Student: The target is a TetR family transcriptional regulator C-terminal domain-containing protein from Actinomycetes: MANLADFDSRPGQVRDALSRQHRDWLALIESELRHAVDAGEIAELDTGLVAFQIDAVLAAANTALRLGDEDAVDKVRRVVDGFLAPPR

The starting nanobody, numbered sequentially along its chain, is: EVQLLESGGGLVQAGDSLRLSCAASGRTVLVSVTGWFRQAPGKEREFVAAINLRSGSTYYADSVKGRFTISRDNAKNTVYLQMNSLKPEDTAIYYCAAAILMNDFGVSDERVYLYWGQGTQVTVSS

Modelled complex:
């Protein structure tokens, strides 16, 4: 377990931990998409690309909400639903 | 899209218990958090409880801690809110909501929830 000295004397460790958290998040999204495709719940898609797109849209919505855009959630919902189209 | 359907509401006496259910259907693949919110007449909607569907971590408003328990049955895509020791102040429409969150930061903020149910009425008489 890192101690306080690791954060004070090595600022890059906090950045590296956040970077790993984000990579794990993207991998989780990709894994969930692959499972859903394999189960026939959503149409075939480029799981890596769509994971990136979903993450980007959620990040944009978070920013928009902080700036007072109350419509951001509705837009995100519609975009995400579009990526997750059912099989034909 | 994700459809959420609440059930289990009703009229009870103070001190009684109720169990609410939130059944999720549709494209739930990315939903990571289910939360419960409530709105009493003339008041703002307020956070009640949330559960992270992957980790099982639970979160409660101070007003319900010790009395309410949120739980999940992932196989049924259903989240439950067990409400014990009900008080007249718990009277409200209870809504379940679903979010896609990287972490549990902000689970009490209704603005992060993408999908909402229609609500179920809980009335607690004295």
């Amino acid at each position: 377990m890192a101690n306080l000295a690791d954060f004070d004397s090595r600022p890059g460790q906090v950045r590296d931990a956040l970077s790993r958290q984000h990579r794990d998040w993207l991998a989780l999204i990709e894994s969930e998409l692959r499972h859903a495709v394999d189960a026939g719940e959503i149409a075939e898609l480029d799981t890596g690309l769509v994971a990136f797109q979903i993450d980007a849209v959620l990040a944009a919505a978070n920013t928009a909400l902080r700036l007072g855009d109350e419509d951001a959630v509705d837009k995100v919902r519609r975009v995400v639903d579009g990526f997750l189209a059912p099989p034909r | 899209e994700v459809q959420l359907l609440e059930s289990g509401g009703g009229l009870v006496q103070a001190g009684d218990s109720l169990r609410l259910s939130c059944a999720a259907s549709g494209r739930t693949v990315l939903v990571s958090v289910t939360g419960w919110f409530r709105q009493a007449p003339g008041k703002e909607r307020e956070f009640v409880a949330a559960i992270n569907l992957r980790s099982g971590s639970t979160y409660y408003a101070d007003s319900v801690k010790g009395r309410f328990t949120i739980s999940r049955d992932n196989a049924k895509n259903t989240v439950y809110l067990q409400m014990n020791s009900l008080k007249p102040e718990d009277t409200a429409i209870y809504y379940c909501a679903a979010a896609i969150l990287m972490n549990d930061f902000g689970v009490s903020d209704e603005r992060v929830y993408l999908y909402w149910g229609q609500g179920t009425q809980v009335t607690v008489s004295s």

Tutor: Every structure and binding outcome here is predicted from a modelled interface, not measured.

Student: The first trial changes the binder's L to V at position 30 in CDR1, and L to M at 114 and Y to N at 115 in CDR3. L30 touches target I29, I54 and L84, L114 meets target V76 and R77, and Y115 rests on R77 and hydrogen-bonds to target D81. Does the predicted hold change?

Tutor: Yes, it weakens, so the start remains the working design. No reliable pose emerges, and none of the three substitutions can be singled out.

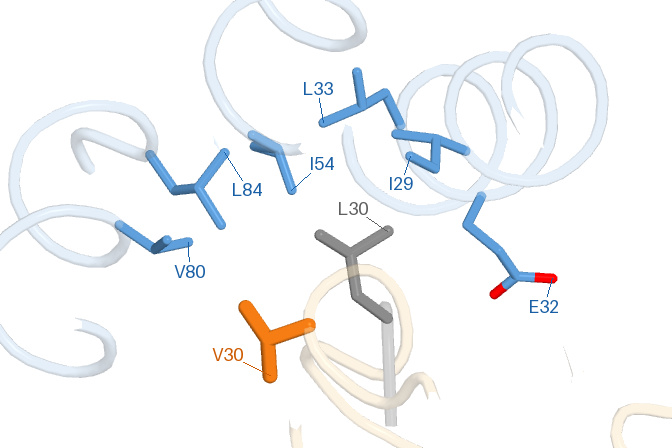
L to V at position 30 near target I29, I54 and L84, with the old side chain gray, the new one orange and target residues blue. The close-ups each come from a single predicted structure, whose polar contacts are dashed; the text follows the consensus of the predictions, so the two can differ.

Student: Take M to K at position 102 in CDR3, where methionine lies against target H22 and W25. Is this a poorer binder?

Tutor: No, it is predicted to be better, and K102 enters the working design. Lysine keeps the W25 contact and forms a salt bridge with target D55. Its hydrocarbon stem suits the ring and its charged tip suits the acid, which probably explains the gain.

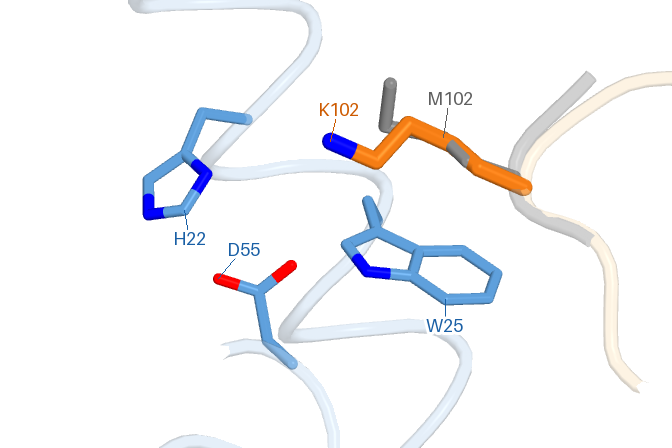
M to K at position 102, with target H22, W25 and D55.

Student: Is binding better after L to F at position 30? Leucine now sits against target L33, I54 and L84.

Tutor: No, it is predicted to be far worse, so L30 stays. The model finds no dependable pose. A rigid ring may be too bulky for this hydrophobic patch.

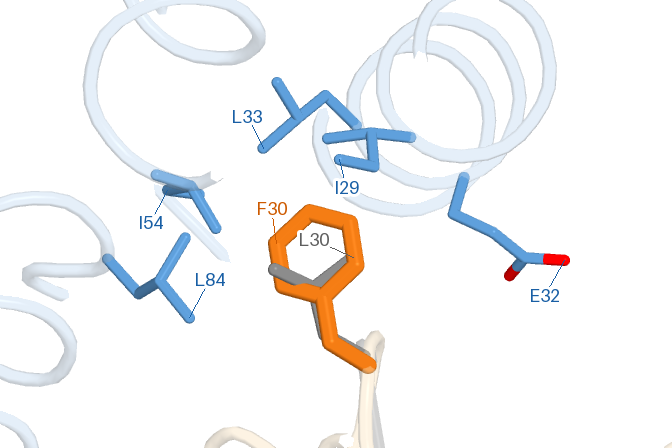
L to F at position 30, with target L33, I54 and L84.

Student: L to I at position 101 and Y to R at 115: good idea or bad? L101 only grazes target W25, while Y115 meets target R77 and D81.

Tutor: Neither. Predicted binding holds steady, and neither is kept. I101 still grazes W25, and R115 finds no lasting partner, even with D81 nearby. The tyrosine's contacts seem dispensable, though new contacts from binder L30 may compensate.

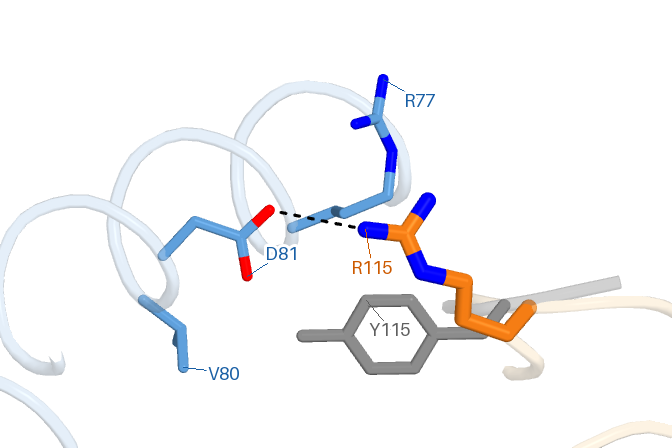
Y to R at position 115, with target R77, V80 and D81.

Student: Suppose we swap L to M at position 30 and R to F at 111 in CDR3. L30 touches target L33, I54 and L84, and R111 lies on target L65, hydrogen-bonding to its backbone. Is the hold any different?

Tutor: Yes, the modelled hold loosens, and both are dropped. M30 touches only target I29. F111 rests on target L65 and E70 but cannot make the hydrogen bond. Either loss could matter.

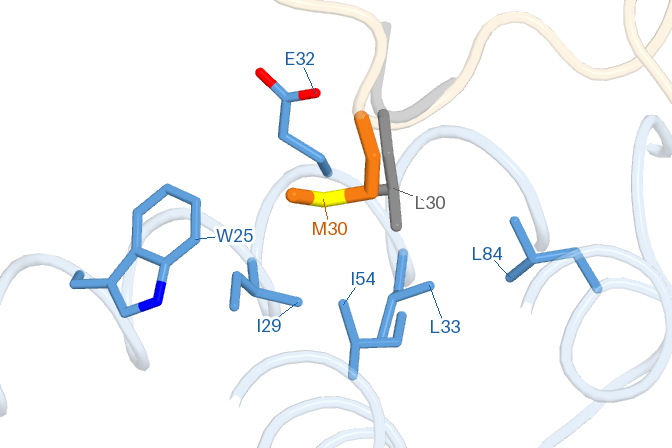
L to M at position 30, with target I29, L33, I54 and L84.

Student: Now V to A at position 29 in CDR1 and K to P at 102. V29 touches target E32 and A36, and K102 has target W25 and D55. Is this poorer than the working design?

Tutor: Yes, a poorer binder in the prediction, so it is discarded. A29 only brushes E32, and P102 keeps W25 without the salt bridge. Lost packing and lost charge pairing are both plausible causes.

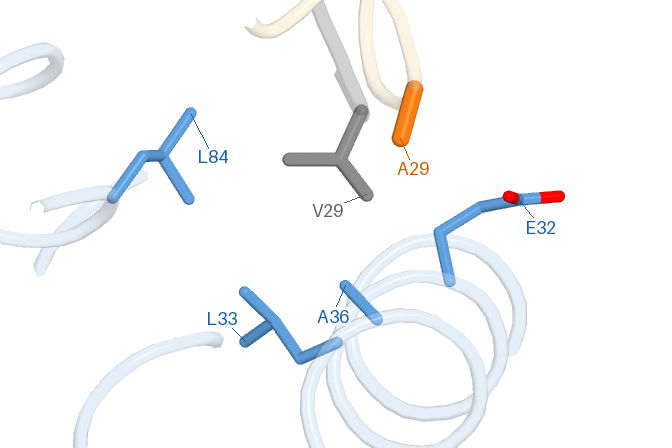
V to A at position 29, with target E32 and A36.

Student: Is binding better after S to N at position 32 in CDR1 and G to E at 106 in CDR3? Neither old residue has a steady target contact.

Tutor: Better, yes, by prediction, and both are carried forward. N32 grazes target W25, and E106 hydrogen-bonds to target N62. Binder R54, in CDR2, also gains contact with target E32, and binder L114 with target V73. The benefit may be spread over these small additions.

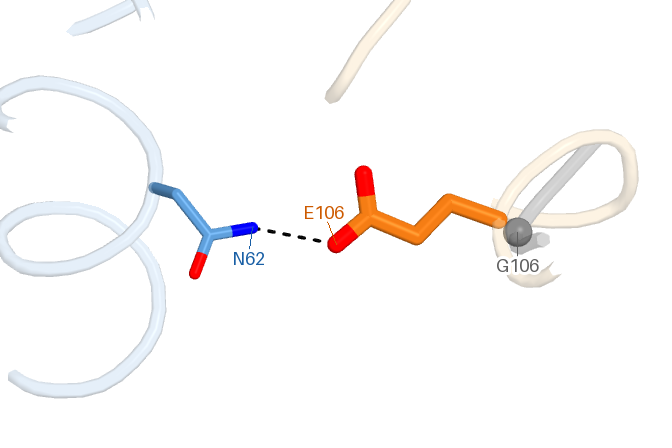
G to E at position 106, with target N62.

Student: How about L to S at position 101 and E to G at 106, good or bad? L101 skims target W25, and E106 has that bond to N62.

Tutor: Neither, really. Computed binding is about level, so the working design stands. S101 still skims W25. The hydrogen bond disappears, but binder F105 settles against N62, perhaps making up for it. E106 does not look essential.

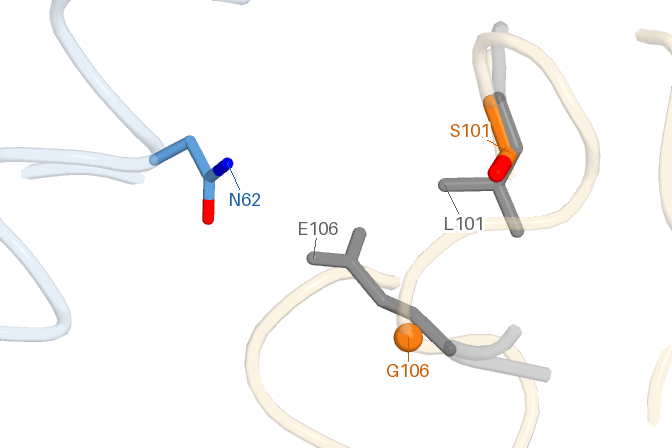
E to G at position 106 and L to S at 101, with target N62.

Student: Consider L to M at position 30 with V to K at 112 in CDR3. L30 touches target I29, L33, I54 and L84, and V112 brushes target L65 and V73. Does the binder hold on differently?

Tutor: Not really; the prediction is much the same, and neither is adopted. M30 keeps all those contacts this time, so flexible methionine apparently can fit. K112 lies on L65 and hydrogen-bonds to target N62 while binder E106 loses its own bond there, which looks like an even trade.

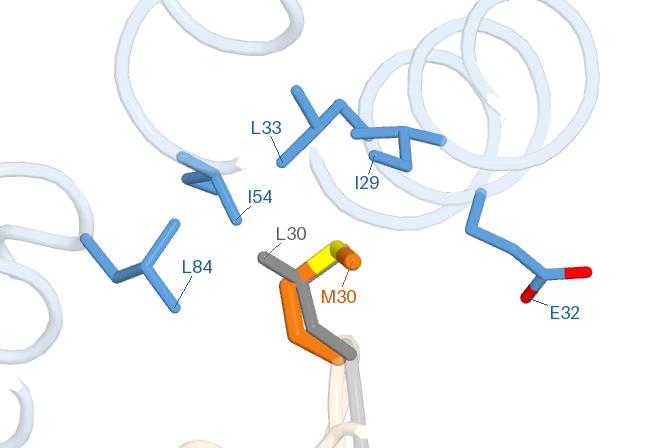
L to M at position 30, with target I29, L33, I54 and L84.

Student: With K to V at position 102, where lysine lies along target W25, do we get a poorer binder?

Tutor: Yes, a much poorer predicted binder, so K102 stays. Valine makes no lasting contact, and the loop rearranges, bringing binder L101 onto target W25, I29 and L58. A short, branched side chain probably cannot replace lysine's reach, and it has no charge to offer target D55.

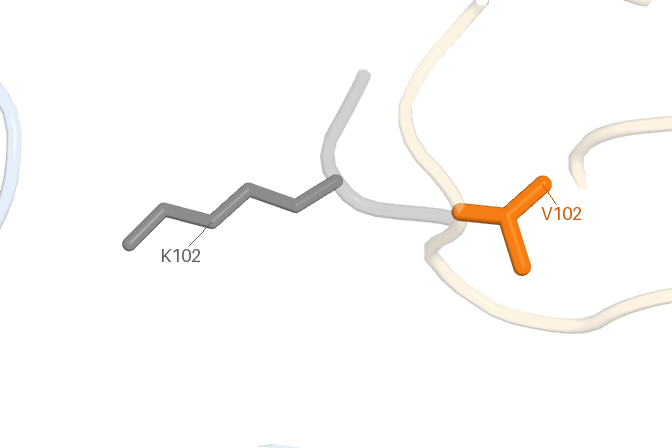
K to V at position 102, with the old binder laid onto the new pose.

Student: Is binding better after V to T at position 29 and I to L at 100 in CDR3? V29 touches target E32, A36 and L84, and I100 touches target W25, L58 and V80.

Tutor: Not better; essentially unchanged in the model, and neither is retained. T29 keeps valine's contacts, while L100 keeps W25 and L58 but leaves V80. Each resembles its predecessor in size, which likely explains the tolerance.

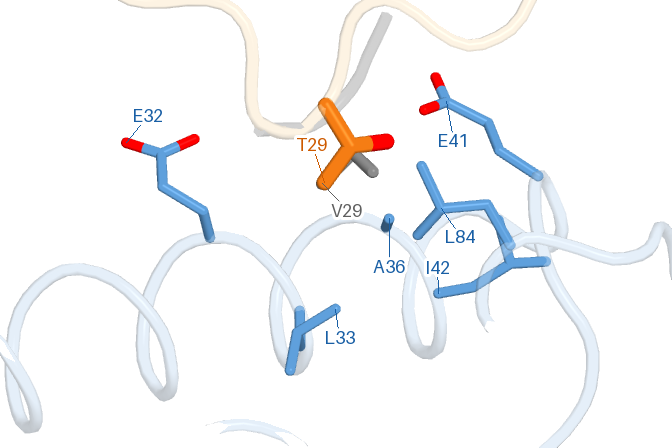
V to T at position 29, with target E32, A36 and L84.

Student: Good idea or bad: L to I at position 101, S to P at 108 and L to W at 114, all in CDR3? L101 grazes target W25, and S108 has no steady partner. L114 touches target V73 and V76 and hydrogen-bonds to target R77 through the backbone.

Tutor: Good idea. Predicted affinity rises, and all three join the working design. W114 loses the hydrogen bond but spreads over target L58, V73, V76, R77 and V80, a largely hydrophobic surface suited to a broad ring. I101 still grazes W25, and P108 makes no lasting contact. Tryptophan is the likeliest contributor, but it is not isolated, and proline could help by stiffening the loop.

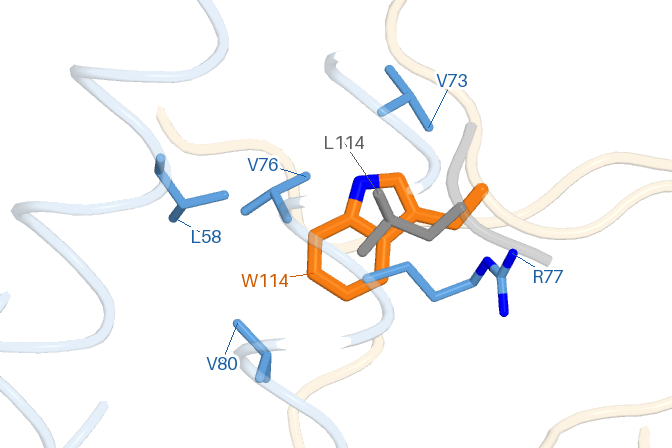
L to W at position 114, with target L58, V73, V76, R77 and V80.

Student: If we swap K to Y at position 102, where lysine meets target W25 and D55, does the hold change?

Tutor: Yes, the predicted hold falls sharply, and lysine remains. Tyrosine still rests on W25, but the salt bridge is gone. As methionine also suggests, touching the ring seems less valuable without the positive charge.

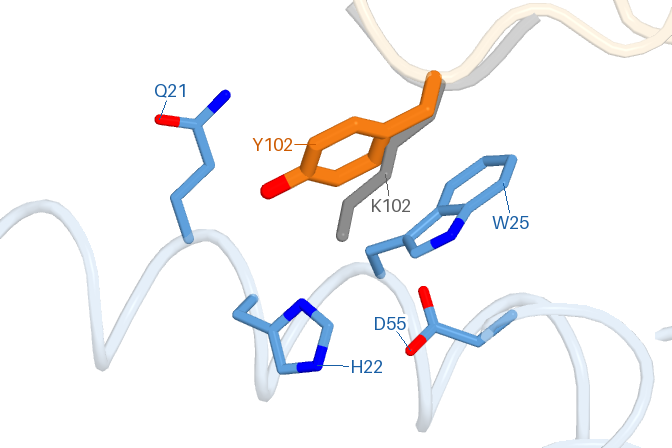
K to Y at position 102, with target W25 and D55.

Student: Take L to V at position 30, N to I at 32 and I to F at 100. L30 touches target I29, E32, L33 and L84, N32 brushes target W25, and I100 packs against it. Is this a poorer binder?

Tutor: Yes, far poorer as modelled, and none is kept. V30 only skims target V80 and L84, and binder I32 grazes target E32. F100 spreads over target W25, I29, I54 and L58, so more contact at one position guarantees nothing. Valine may be too short at 30, though the causes cannot be separated.

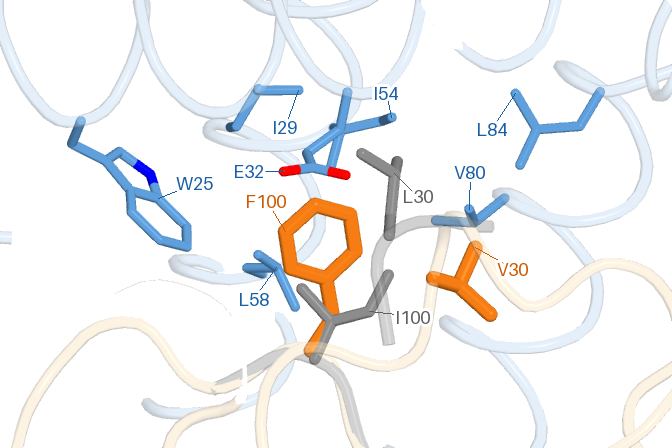
I to F at position 100 and L to V at 30, with target W25, I29, L58 and L84.

Student: Is binding better after N to S at position 32, E to D at 106 and W to L at 114? N32 brushes target W25, E106 bonds to target N62, and W114 covers target L58, V73, V76, R77 and V80.

Tutor: No, it is expected to be much worse, so the working design stands. S32 and D106 have no steady contacts, and L114 touches only V76. Since losing the N62 bond is tolerated in earlier trials, the smaller side chain at 114 is my main suspect, although position 32 may contribute.

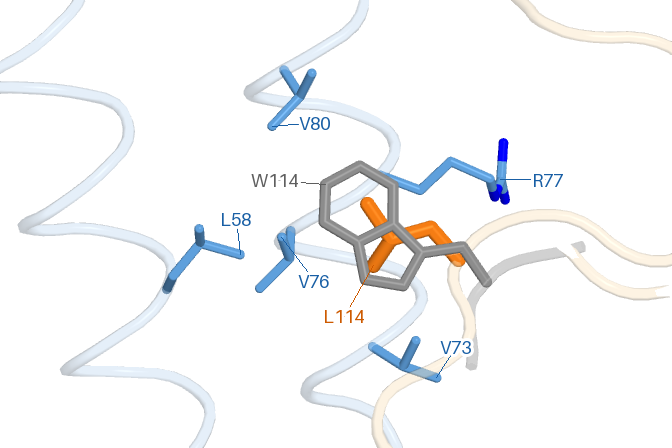
W to L at position 114, with target L58, V73, V76, R77 and V80.

Student: I to W at position 101, where isoleucine just brushes target W25: good idea or bad?

Tutor: Bad idea. Predicted binding drops, and I101 stays. Tryptophan reaches target L58, A61, N62, L65 and V73, and binder E106 trades its N62 bond for a salt bridge with target R66. But binder I100 comes off W25. The contacts alone don't explain the drop; the large ring may distort the loop.

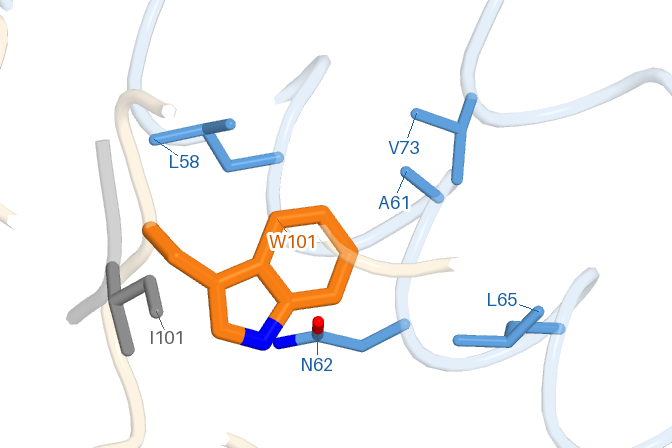
I to W at position 101, with target L58, A61, N62, L65 and V73.

Student: With L to I at position 30 and I to S at 100, is the hold any different? L30 touches target I29, E32, L33 and L84, and I100 sits on target W25.

Tutor: Yes, it is predicted to be far weaker, and both are set aside. I30 shifts to target I54 and V80, while S100 only skims W25 and target L58. Isoleucine's earlier branch point may fit poorly, and small, polar serine offers little hydrophobic packing. Either could be responsible.

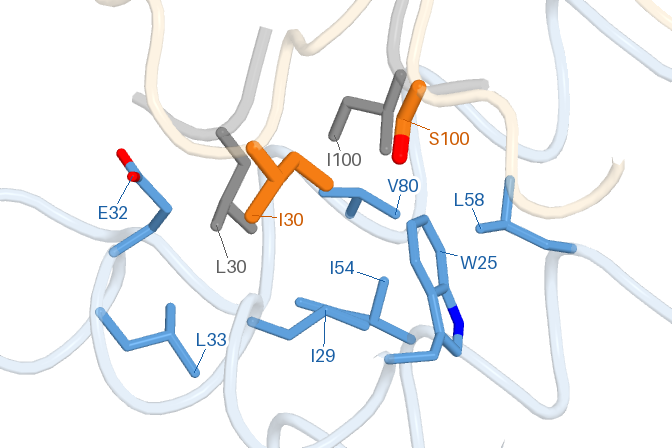
L to I at position 30 and I to S at 100, with target W25, I54, L58 and V80.

Student: Which design is best overall?

Tutor: The working design from trial 12, which has a confidently modelled interface and is predicted to bind far better than the start. It carries N32, I101, K102, E106, P108 and W114: EVQLLESGGGLVQAGDSLRLSCAASGRTVLVNVTGWFRQAPGKEREFVAAINLRSGSTYYADSVKGRFTISRDNAKNTVYLQMNSLKPEDTAIYYCAAAIIKNDFEVPDERVYWYWGQGTQVTVSS

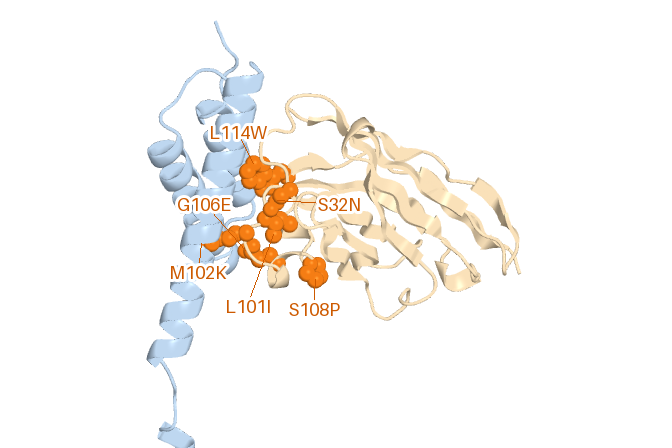
The final complex, with the target pale blue, the binder pale orange and side chains that differ from the start as orange spheres.

Student: What does this target want from a binder?

Tutor: The predictions favor hydrophobic packing on its helices, plus a well-placed positive charge. The clearest preference is lysine at binder position 102, lying on target W25 and pairing with D55. They also favor leucine at 30 against target I29, L33 and L84, a medium aliphatic residue at 100 against W25, and probably tryptophan at 114 across the surface from target L58 to V80.

Position 29 accepts valine or threonine, and the contacts of binder E106 and Y115 seem replaceable. The predictions argue against uncharged residues at 102, phenylalanine at 30 and tryptophan at 101. Valine or isoleucine at 30, and serine or phenylalanine at 100, also look risky, though that evidence comes only from combined substitutions.